The target is the bacterial enamine deaminase RidA, an enzyme that clears reactive intermediates of amino acid metabolism.

Target sequence: MKHFFFTLFSLFAFTAKAQTFKNPESLFDPTPYGFSHASSVAMPGEFVFISGQSGGLGKEHILNSDFREQTQVALNNIVTVLDSYNLKPENIMKITILIVNHSPEKLKIWNEEIKKVWKNKPFPASTLIPVPKLAIDGMLIEVDATAFKATK

Starting sequence of the 66-residue minibinder: GETLTERLYKKLSDKDKKKFEKQMERFLKYFGDDDEEEREERKKINLMQFMANEGYSEPLRKALNQ

Predicted complex (target, then binder):
Amino acid sequence: MKHFFFTLFSLFAFTAKAQTFKNPESLFDPTPYGFSHASSVAMPGEFVFISGQSGGLGKEHILNSDFREQTQVALNNIVTVLDSYNLKPENIMKITILIVNHSPEKLKIWNEEIKKVWKNKPFPASTLIPVPKLAIDGMLIEVDATAFKATK
Amino acid sequence: GETLTERLYKKLSDKDKKKFEKQMERFLKYFGDDDEEEREERKKINLMQFMANEGYSEPLRKALNQ
């Protein structure tokens, strides 16, 4: 009688996150402000560089005068670009936010609106820059983003 | 009272209402964990985007006081 020991070599598919977000404990907690201190990617993958998105509606770039509404539209425009790559907000590694005539009230609006988009997901690395004017009259906000799509 | 979203939606033809609702279904799936208030806010923004793209720019501008 031959006993065949079939040793099943189990190749565990280790699904490591391609994107990580890091907040060193010695720095203040940035999550109430909707950002992380750092983000990183593990290759291979595809970077998606998203041009700064305004609060402009549709092909005619119709601008509402309301800052909150322009912020919502700018984020919706970013989501439109992400969706065209089958990506989600958590694929964004870095954002830069340009705000005309920045104020504590506009910071609060930004924090509220980014949380509606990212929800419980890690926030990107972020720089917010007050500016006197943007490329088109009536623009109140512009959001620049870099995303990463990992190779499966 | 009647919301801005309701006023704008009424301006769409029946064909465009169906087109918008199909596009909106995809967008709501993207944000599948929204509460009711968040869904309504997204519907408003997406309806305005749709109107700006589908030939309703002038009624949209009027509604936005432009």
């Amino acid at each position: 009688m031959k006993h065949f020991f079939f040793t099943l070599f189990s190749l565990f598919a280790f699904t490591a996150k391609a994107q990580t977000f890091k907040n060193p404990e010695s720095l203040f907690d940035p999550t109430p402000y909707g950002f992380s201190h750092a983000s990183s990617v593990a290759m291979p993958g595809e970077f998606v560089f998203i041009s700064g998105q305004s609060g402009g509606l549709g092909k005619e770039h119709i601008l509402n005068s309301d800052f909150r509404e322009q912020t919502q539209v700018a984020l919706n425009n970013i989501v439109t670009v992400l969706d065209s790559y089958n990506l989600k907000p958590e694929n964004i590694m870095k954002i830069t936010i340009l705000i005309v005539n920045h104020s504590p009230e506009k910071l609060k609006i930004w924090n509220e609106e980014i949380k509606k988009v990212w929800k419980n997901k890690p926030f990107p690395a972020s720089t917010l820059i007050p500016v006197p004017k943007l490329a088109i009259d009536g623009m109140l906000i512009e959001v620049d983003a870099t995303a990463f799509k990992a190779t499966k | 009272g009647e919301t801005l979203t309701e006023r704008l939606y009424k301006k769409l033809s029946d064909k465009d209402k169906k087109k918008f609702e199909k596009q909106m279904e995809r967008f709501l799936k993207y944000f599948g964990d929204d509460d009711e208030e968040e869904r309504e806010e997204r519907k408003k923004i997406n309806l305005m985007q749709f109107m700006a793209n589908e030939g309703y720019s002038e009624p949209l501008r009027k509604a936005l006081n432009q």

The site spans target helices bearing Glu69, Gln72, Asn76, Val79, Asp83, Glu113, Lys116 and Val117, together with loops bearing Leu57 to Asn64, Lys88 and Lys119. All structures and binding changes here are computed, and none is confirmed by measurement. Each candidate alters the binder and is compared with the parent sequence, the best design up to that point.

## Candidate 1: E38D

Problem: Is predicted binding up, down or flat after E38D?

Solution: Flat. Glu38, in binder helix 3, forms a salt bridge with target Lys119. The shorter aspartate gives that up and only grazes target Lys116, at no evident cost. The parent sequence stays.

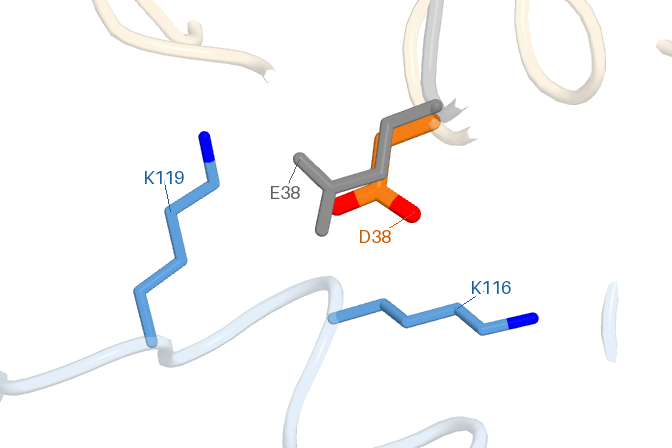
E38D near target Lys116 and Lys119, with the old side chain gray, the new one orange and target residues blue. The close-ups each come from a single predicted structure, whose polar contacts are dashed; the discussion ignores those that don't recur across predictions.

## Candidate 2: R26W+R61A

Problem: Is R26W+R61A likely to hurt the interaction?

Solution: Yes, the predicted loss is large. Trp26 rests against target Asp83 without arginine's salt bridge, while Ala61 loses the bridge to target Glu60 and most contact with target Ile62. Lost charge pairing is a plausible cause, though neither replacement can be blamed separately.

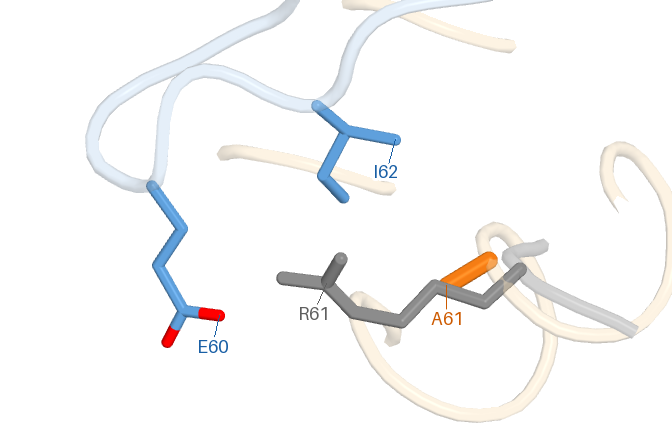
R61A beside target Glu60 and Ile62.

## Candidate 3: L4R+E41Y

Problem: Would you rate L4R+E41Y positive, negative or null for predicted affinity?

Solution: Positive. Leu4, in binder helix 1, has no steady partner, whereas Arg4 pairs with target Glu69. Binder Glu41 merely brushes target Gln72, whereas Tyr41 lies against target Gln72 and Lys116 and hydrogen-bonds to target Glu113. Either replacement could contribute, and both are carried forward.

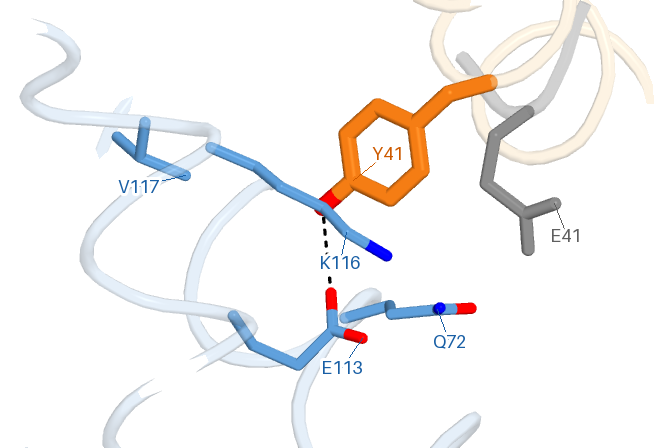
E41Y among target Gln72, Glu113, Lys116 and Val117.

## Candidate 4: R61K

Problem: Does R61K lose or gain predicted affinity relative to the parent sequence?

Solution: Neither. Lysine at this helix 4 position preserves the salt bridge to target Glu60 and the contact with target Ile62. Either long, positive side chain seems to serve, and Arg61 stays.

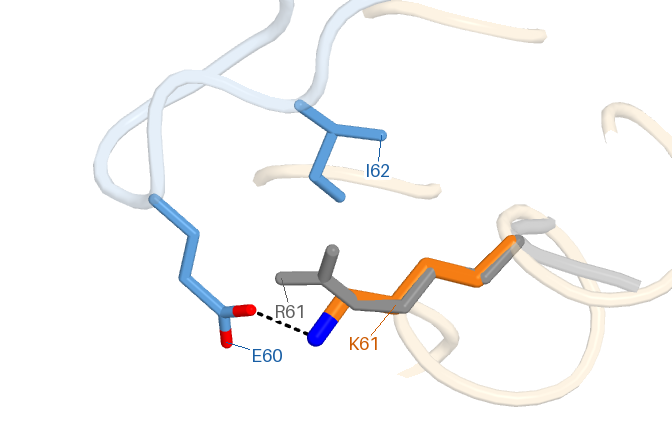
R61K beside target Glu60 and Ile62.

## Candidate 5: E38N

Problem: Which tag fits modelled binding after E38N: better, worse or tie?

Solution: Tie, so it is not kept. Neutral asparagine drops the salt bridge to target Lys119 and only skims target Lys116, again suggesting that this parent sequence depends little on that bridge.

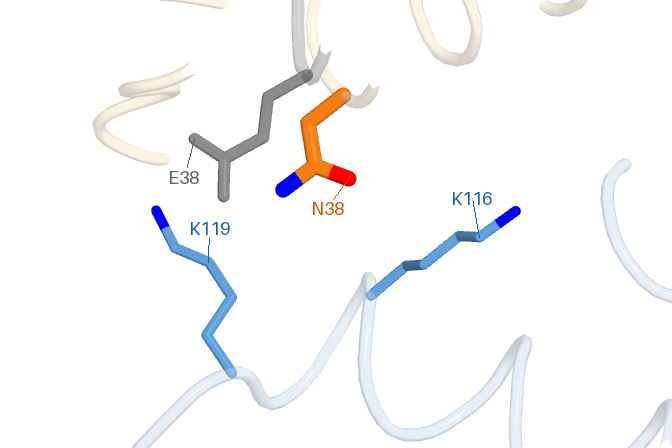
E38N near target Lys116 and Lys119.

## Candidate 6: Y30R

Problem: Up, down or flat: where does predicted binding go with Y30R?

Solution: Flat. Tyr30, in binder helix 2, lies across target Val79, Asp83, Lys88 and Pro89. Arginine adds a salt bridge to target Asp83 and hydrogen bonding to target Asn86, but brings positive charge near target Lys88. Gains and costs may cancel, and Tyr30 stays.

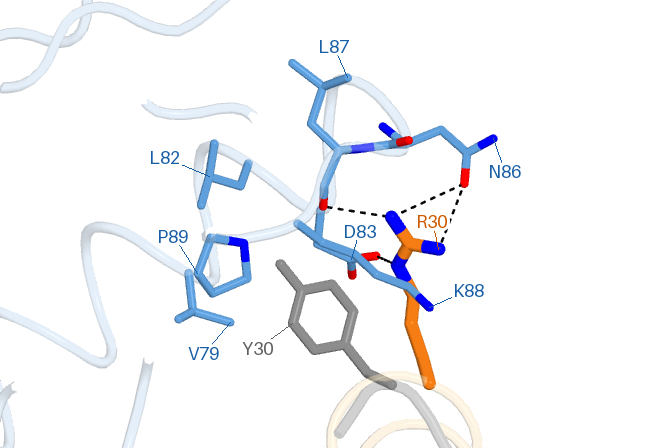
Y30R among target Val79, Asp83, Asn86, Lys88 and Pro89.

## Candidate 7: D33S

Problem: Should we expect D33S to hurt the interaction?

Solution: Yes, predicted binding weakens. Asp33, in a binder loop, forms a salt bridge with target Lys119, which serine hardly reaches. Packing against target Pro89 and Val117 also slips. The charge may help hold this region, although candidate 5 loses the same bridge harmlessly.

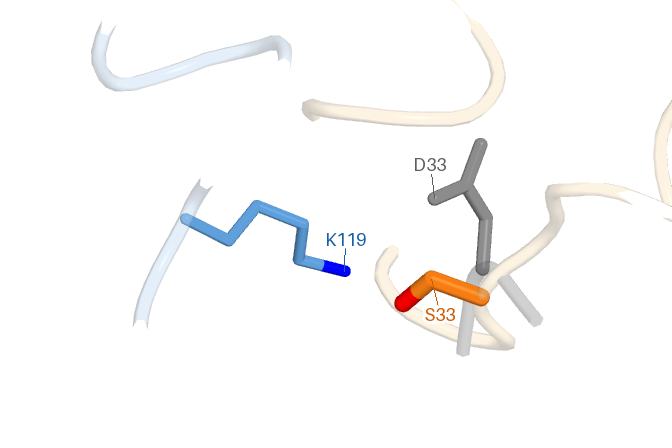
D33S beside target Lys119.

## Candidate 8: L64Q

Problem: Is L64Q positive, negative or null for computed affinity?

Solution: Strongly negative. Both side chains touch target Asn64 from binder helix 4, so the local contact does not explain the drop. Elsewhere, binder Phe31 and Asp33 lose their bonds to target Lys119. Perhaps nonpolar leucine helps seat its helix in a way that polar glutamine cannot.

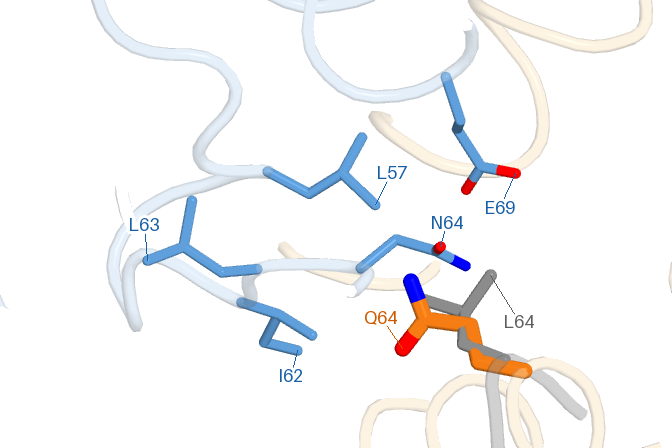
L64Q near target Leu57, Ile62 and Asn64.

## Candidate 9: N53K+S57D

Problem: Is N53K+S57D expected to gain or lose affinity?

Solution: It is predicted to lose a great deal. Binder Asn53 hydrogen-bonds to the backbone of target Lys59, while Lys53 finds no lasting partner. Binder Ser57 hydrogen-bonds to target Glu60, while Asp57 confronts it with like charge, and the bridge from binder Arg61 disappears too. Either replacement could unsettle the hold on this loop.

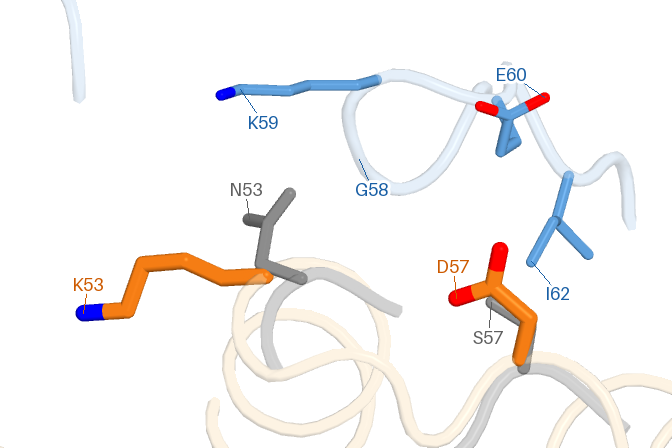
N53K+S57D along target Gly58, Lys59, Glu60 and Ile62.

## Candidate 10: L60F

Problem: Better, worse or tie: how does L60F fare in prediction?

Solution: Far worse. Binder Leu60 has only glancing contact with target Leu57 and Ile62. The phenylalanine variant cannot be placed reliably on the target, so its contacts offer no explanation.

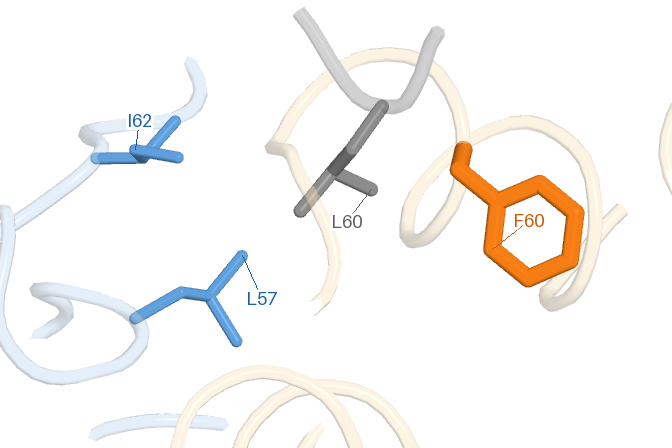
L60F, overlaid on the parent sequence's pose, near target Leu57 and Ile62.

## Candidate 11: Y41R

Problem: Is modelled binding up, down or flat after Y41R?

Solution: Down. Arginine turns tyrosine's hydrogen bond with target Glu113 into a salt bridge, but leaves target Gln72 and sets positive charge beside target Lys116. Those costs appear to outweigh the bridge.

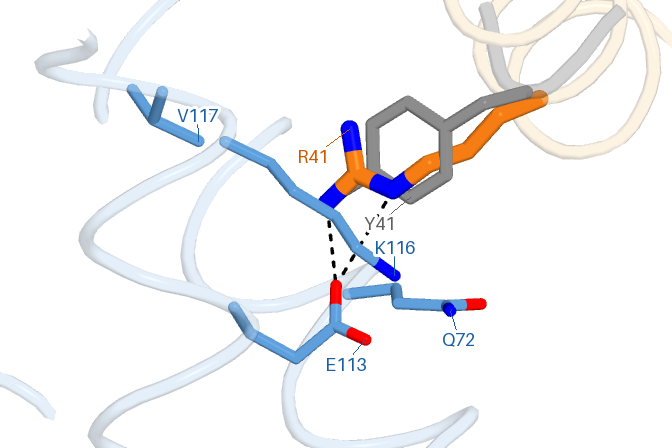
Y41R among target Gln72, Glu113, Lys116 and Val117.

## Candidate 12: A52V+L64Y

Problem: Would A52V+L64Y be likely to harm the interaction?

Solution: Yes, predicted binding falls sharply. Val52 extends alanine's contact with target Leu57 to target Gly58, Glu60 and Ile62, and Tyr64 adds target Leu57 and Ile62. Meanwhile, binder Tyr30 and Phe31 lose some nonpolar contacts. Extra bulk at one end may shift the other, though the two replacements are not separated.

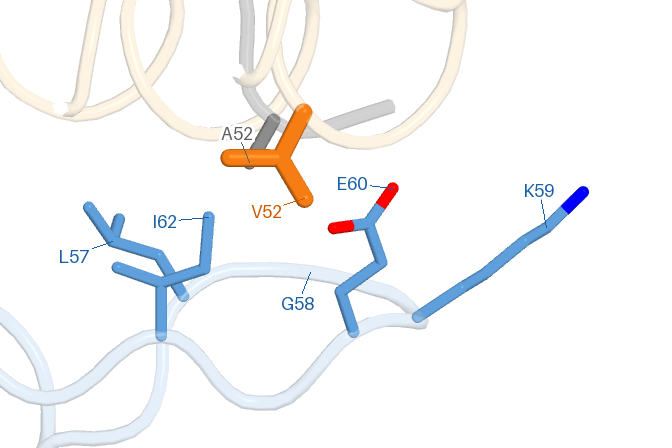
A52V beside the target loop from Leu57 to Ile62.

## Candidate 13: Y30V+Y41Q

Problem: How would you rate Y30V+Y41Q for predicted affinity: positive, negative or null?

Solution: Null, and neither is kept. Val30 loses the ring's broad packing, retaining a hydrogen bond from its backbone to target Lys88. Gln41 hydrogen-bonds to tyrosine's partners, target Gln72, Glu113 and Lys116. Both replacements may be tolerated, or one may offset the other.

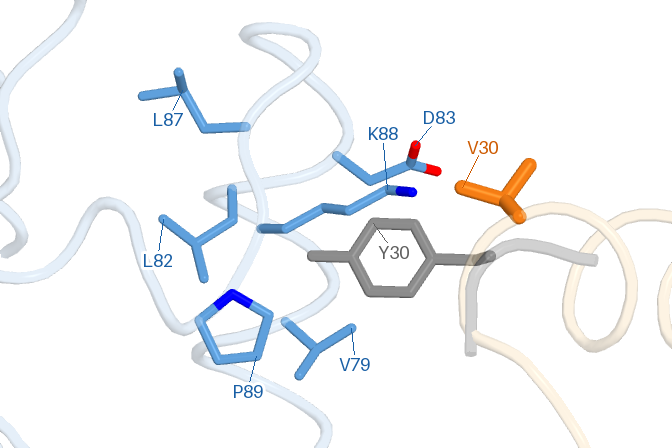
Y30V near target Val79, Asp83, Lys88 and Pro89.

## Candidate 14: R42W

Problem: Does R42W lose or gain computed affinity against the parent sequence?

Solution: It gains. Arg42, in binder helix 3, hydrogen-bonds to the backbone of target Lys116 but sits near the like charge of target Lys119. Tryptophan instead settles against target Asn76 and Val117. Relieving repulsion and covering nonpolar surface probably both help, and Trp42 is carried forward.

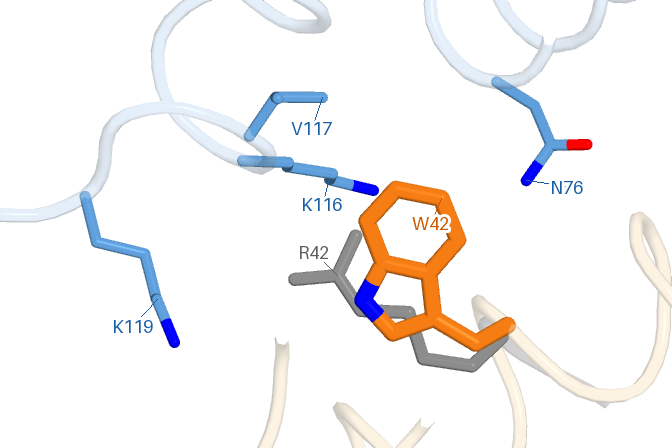
R42W among target Asn76, Lys116, Val117 and Lys119.

## Candidate 15: R4L

Problem: Would you tag predicted binding after R4L as better, worse or tie?

Solution: Worse. Restoring leucine removes the salt bridge to target Glu69 and supplies no steady contact instead. This isolates one replacement from candidate 3 and supports a contribution from Arg4 itself, which stays.

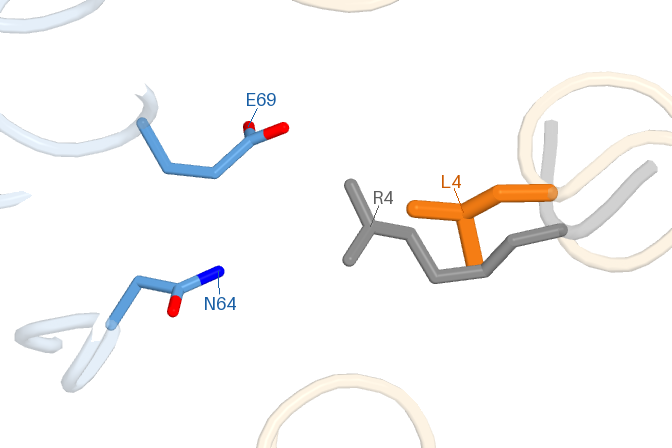
R4L near target Asn64 and Glu69.

## Candidate 16: E38D

Problem: In the present parent sequence, is predicted binding up, down or flat after E38D?

Solution: Up, and Asp38 is carried forward. Unlike in candidate 1, aspartate keeps the salt bridge to target Lys119. Glutamate's packing against that lysine goes, but binder Asp33 now leans on it. Trp42 may have changed the surroundings to suit a shorter acid, so a replacement's value can depend on its neighbors.

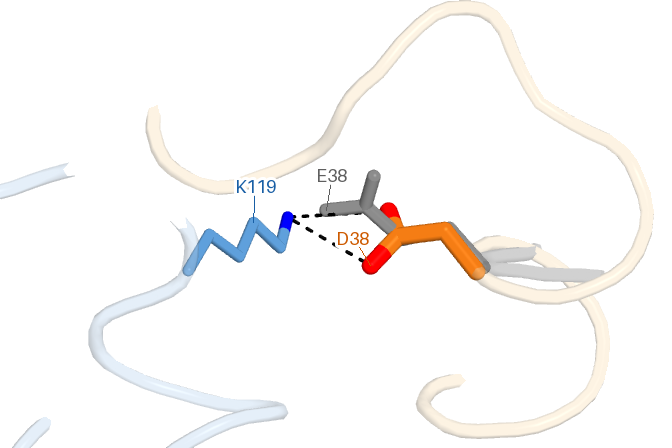
E38D beside target Lys119.

## Candidate 17: R26V+L64F

Problem: Do you expect R26V+L64F to hurt the interaction?

Solution: Yes, modelled binding weakens. Val26 abandons the salt bridge to target Asp83, while Phe64 reaches beyond target Asn64 to target Leu57 and Ile62. The lost bridge, the added bulk or both could be responsible.

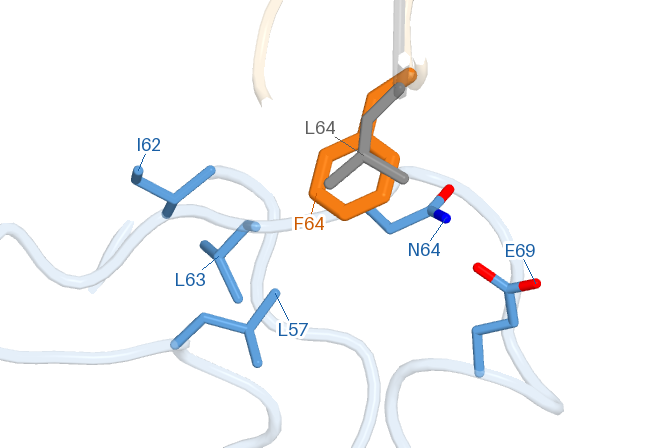
L64F near target Leu57, Ile62 and Asn64.

## Candidate 18: Y41F+L64A

Problem: Positive, negative or null: what is Y41F+L64A for predicted affinity?

Solution: Strongly negative. Phe41 still lies against target Gln72 and Lys116 but lacks the hydroxyl that bonds to target Glu113. Ala64 trades leucine's packing against target Asn64 for a backbone hydrogen bond. Candidate 8 makes position 64 a suspect, but this pair cannot settle it.

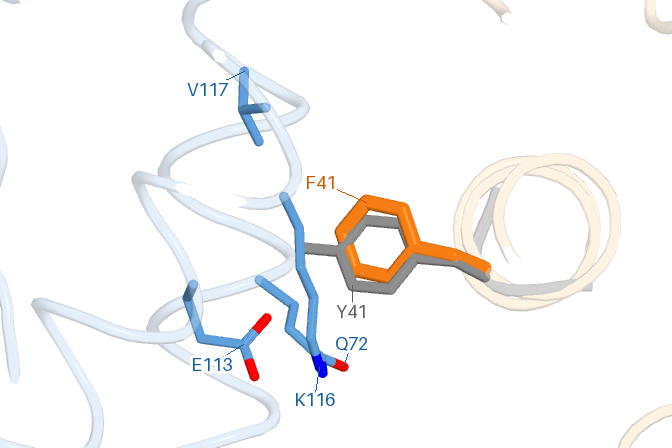
Y41F among target Gln72, Glu113, Lys116 and Val117.

## Candidate 19: D38Y

Problem: Does D38Y gain or lose modelled affinity?

Solution: Neither. Tyrosine exchanges the salt bridge to target Lys119 for packing against the same residue. A ring along lysine's carbon chain may compensate for the lost charge pair, and Asp38 stays.

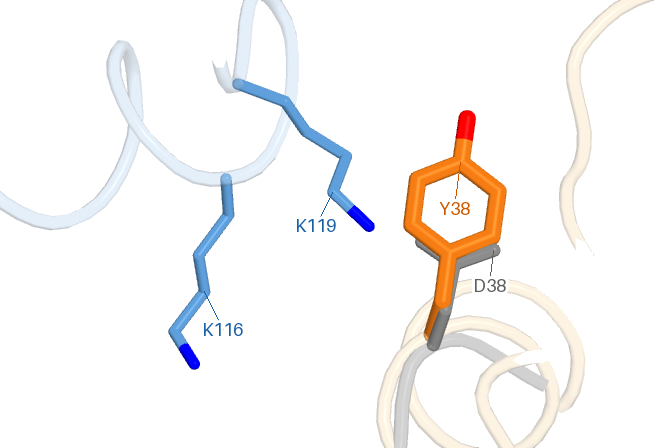
D38Y near target Lys116 and Lys119.

## What the predictions favor

The best design overall carries L4R+E38D+E41Y+R42W. It is predicted to bind far better than the start, with a confidently modelled interface.

Final sequence: GETRTERLYKKLSDKDKKKFEKQMERFLKYFGDDDEEDREYWKKINLMQFMANEGYSEPLRKALNQ

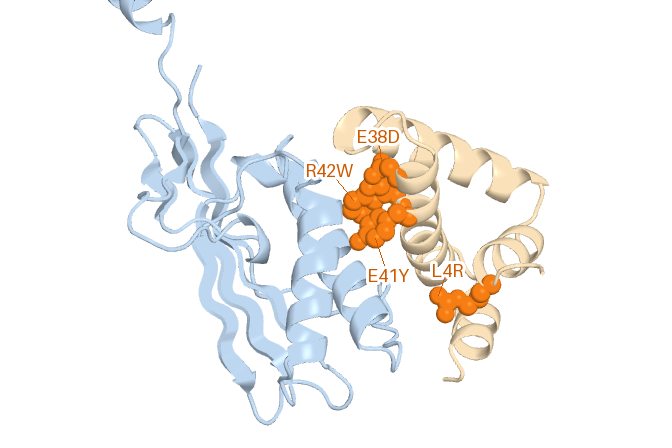
The final complex, with the target pale blue, the binder pale orange and side chains that differ from the start as orange spheres.

Along the target's helices, the predictions favor a positive side chain at binder position 4 for target Glu69, and tryptophan at position 42 against target Asn76 and Val117. Position 41 appears to suit an uncharged residue that both packs and hydrogen-bonds, such as tyrosine. Around target Lys119, they favor aspartate at binder position 33 and, with Trp42 present, at position 38, where tyrosine does about as well.

Binder Phe27 and Phe31 cover target Val79, while binder Ile45, Met48 and Gln49 contact target Asn76 or Leu57, though none of these is varied. The predictions also favor keeping binder Leu64 and, on evidence from paired replacements only, positive Arg26, small Ala52, and neutral, hydrogen-bonding Asn53 and Ser57. Binder position 61 accepts arginine or lysine, and position 30 is fairly tolerant.

They argue against positive charge at binder positions 41 and 42, phenylalanine at 60, glutamine at 64, and probably an acid facing target Glu60. Extra bulk toward target Leu57 and Ile62 also deserves caution, since every candidate that adds it loses predicted affinity, even when it touches more of that loop.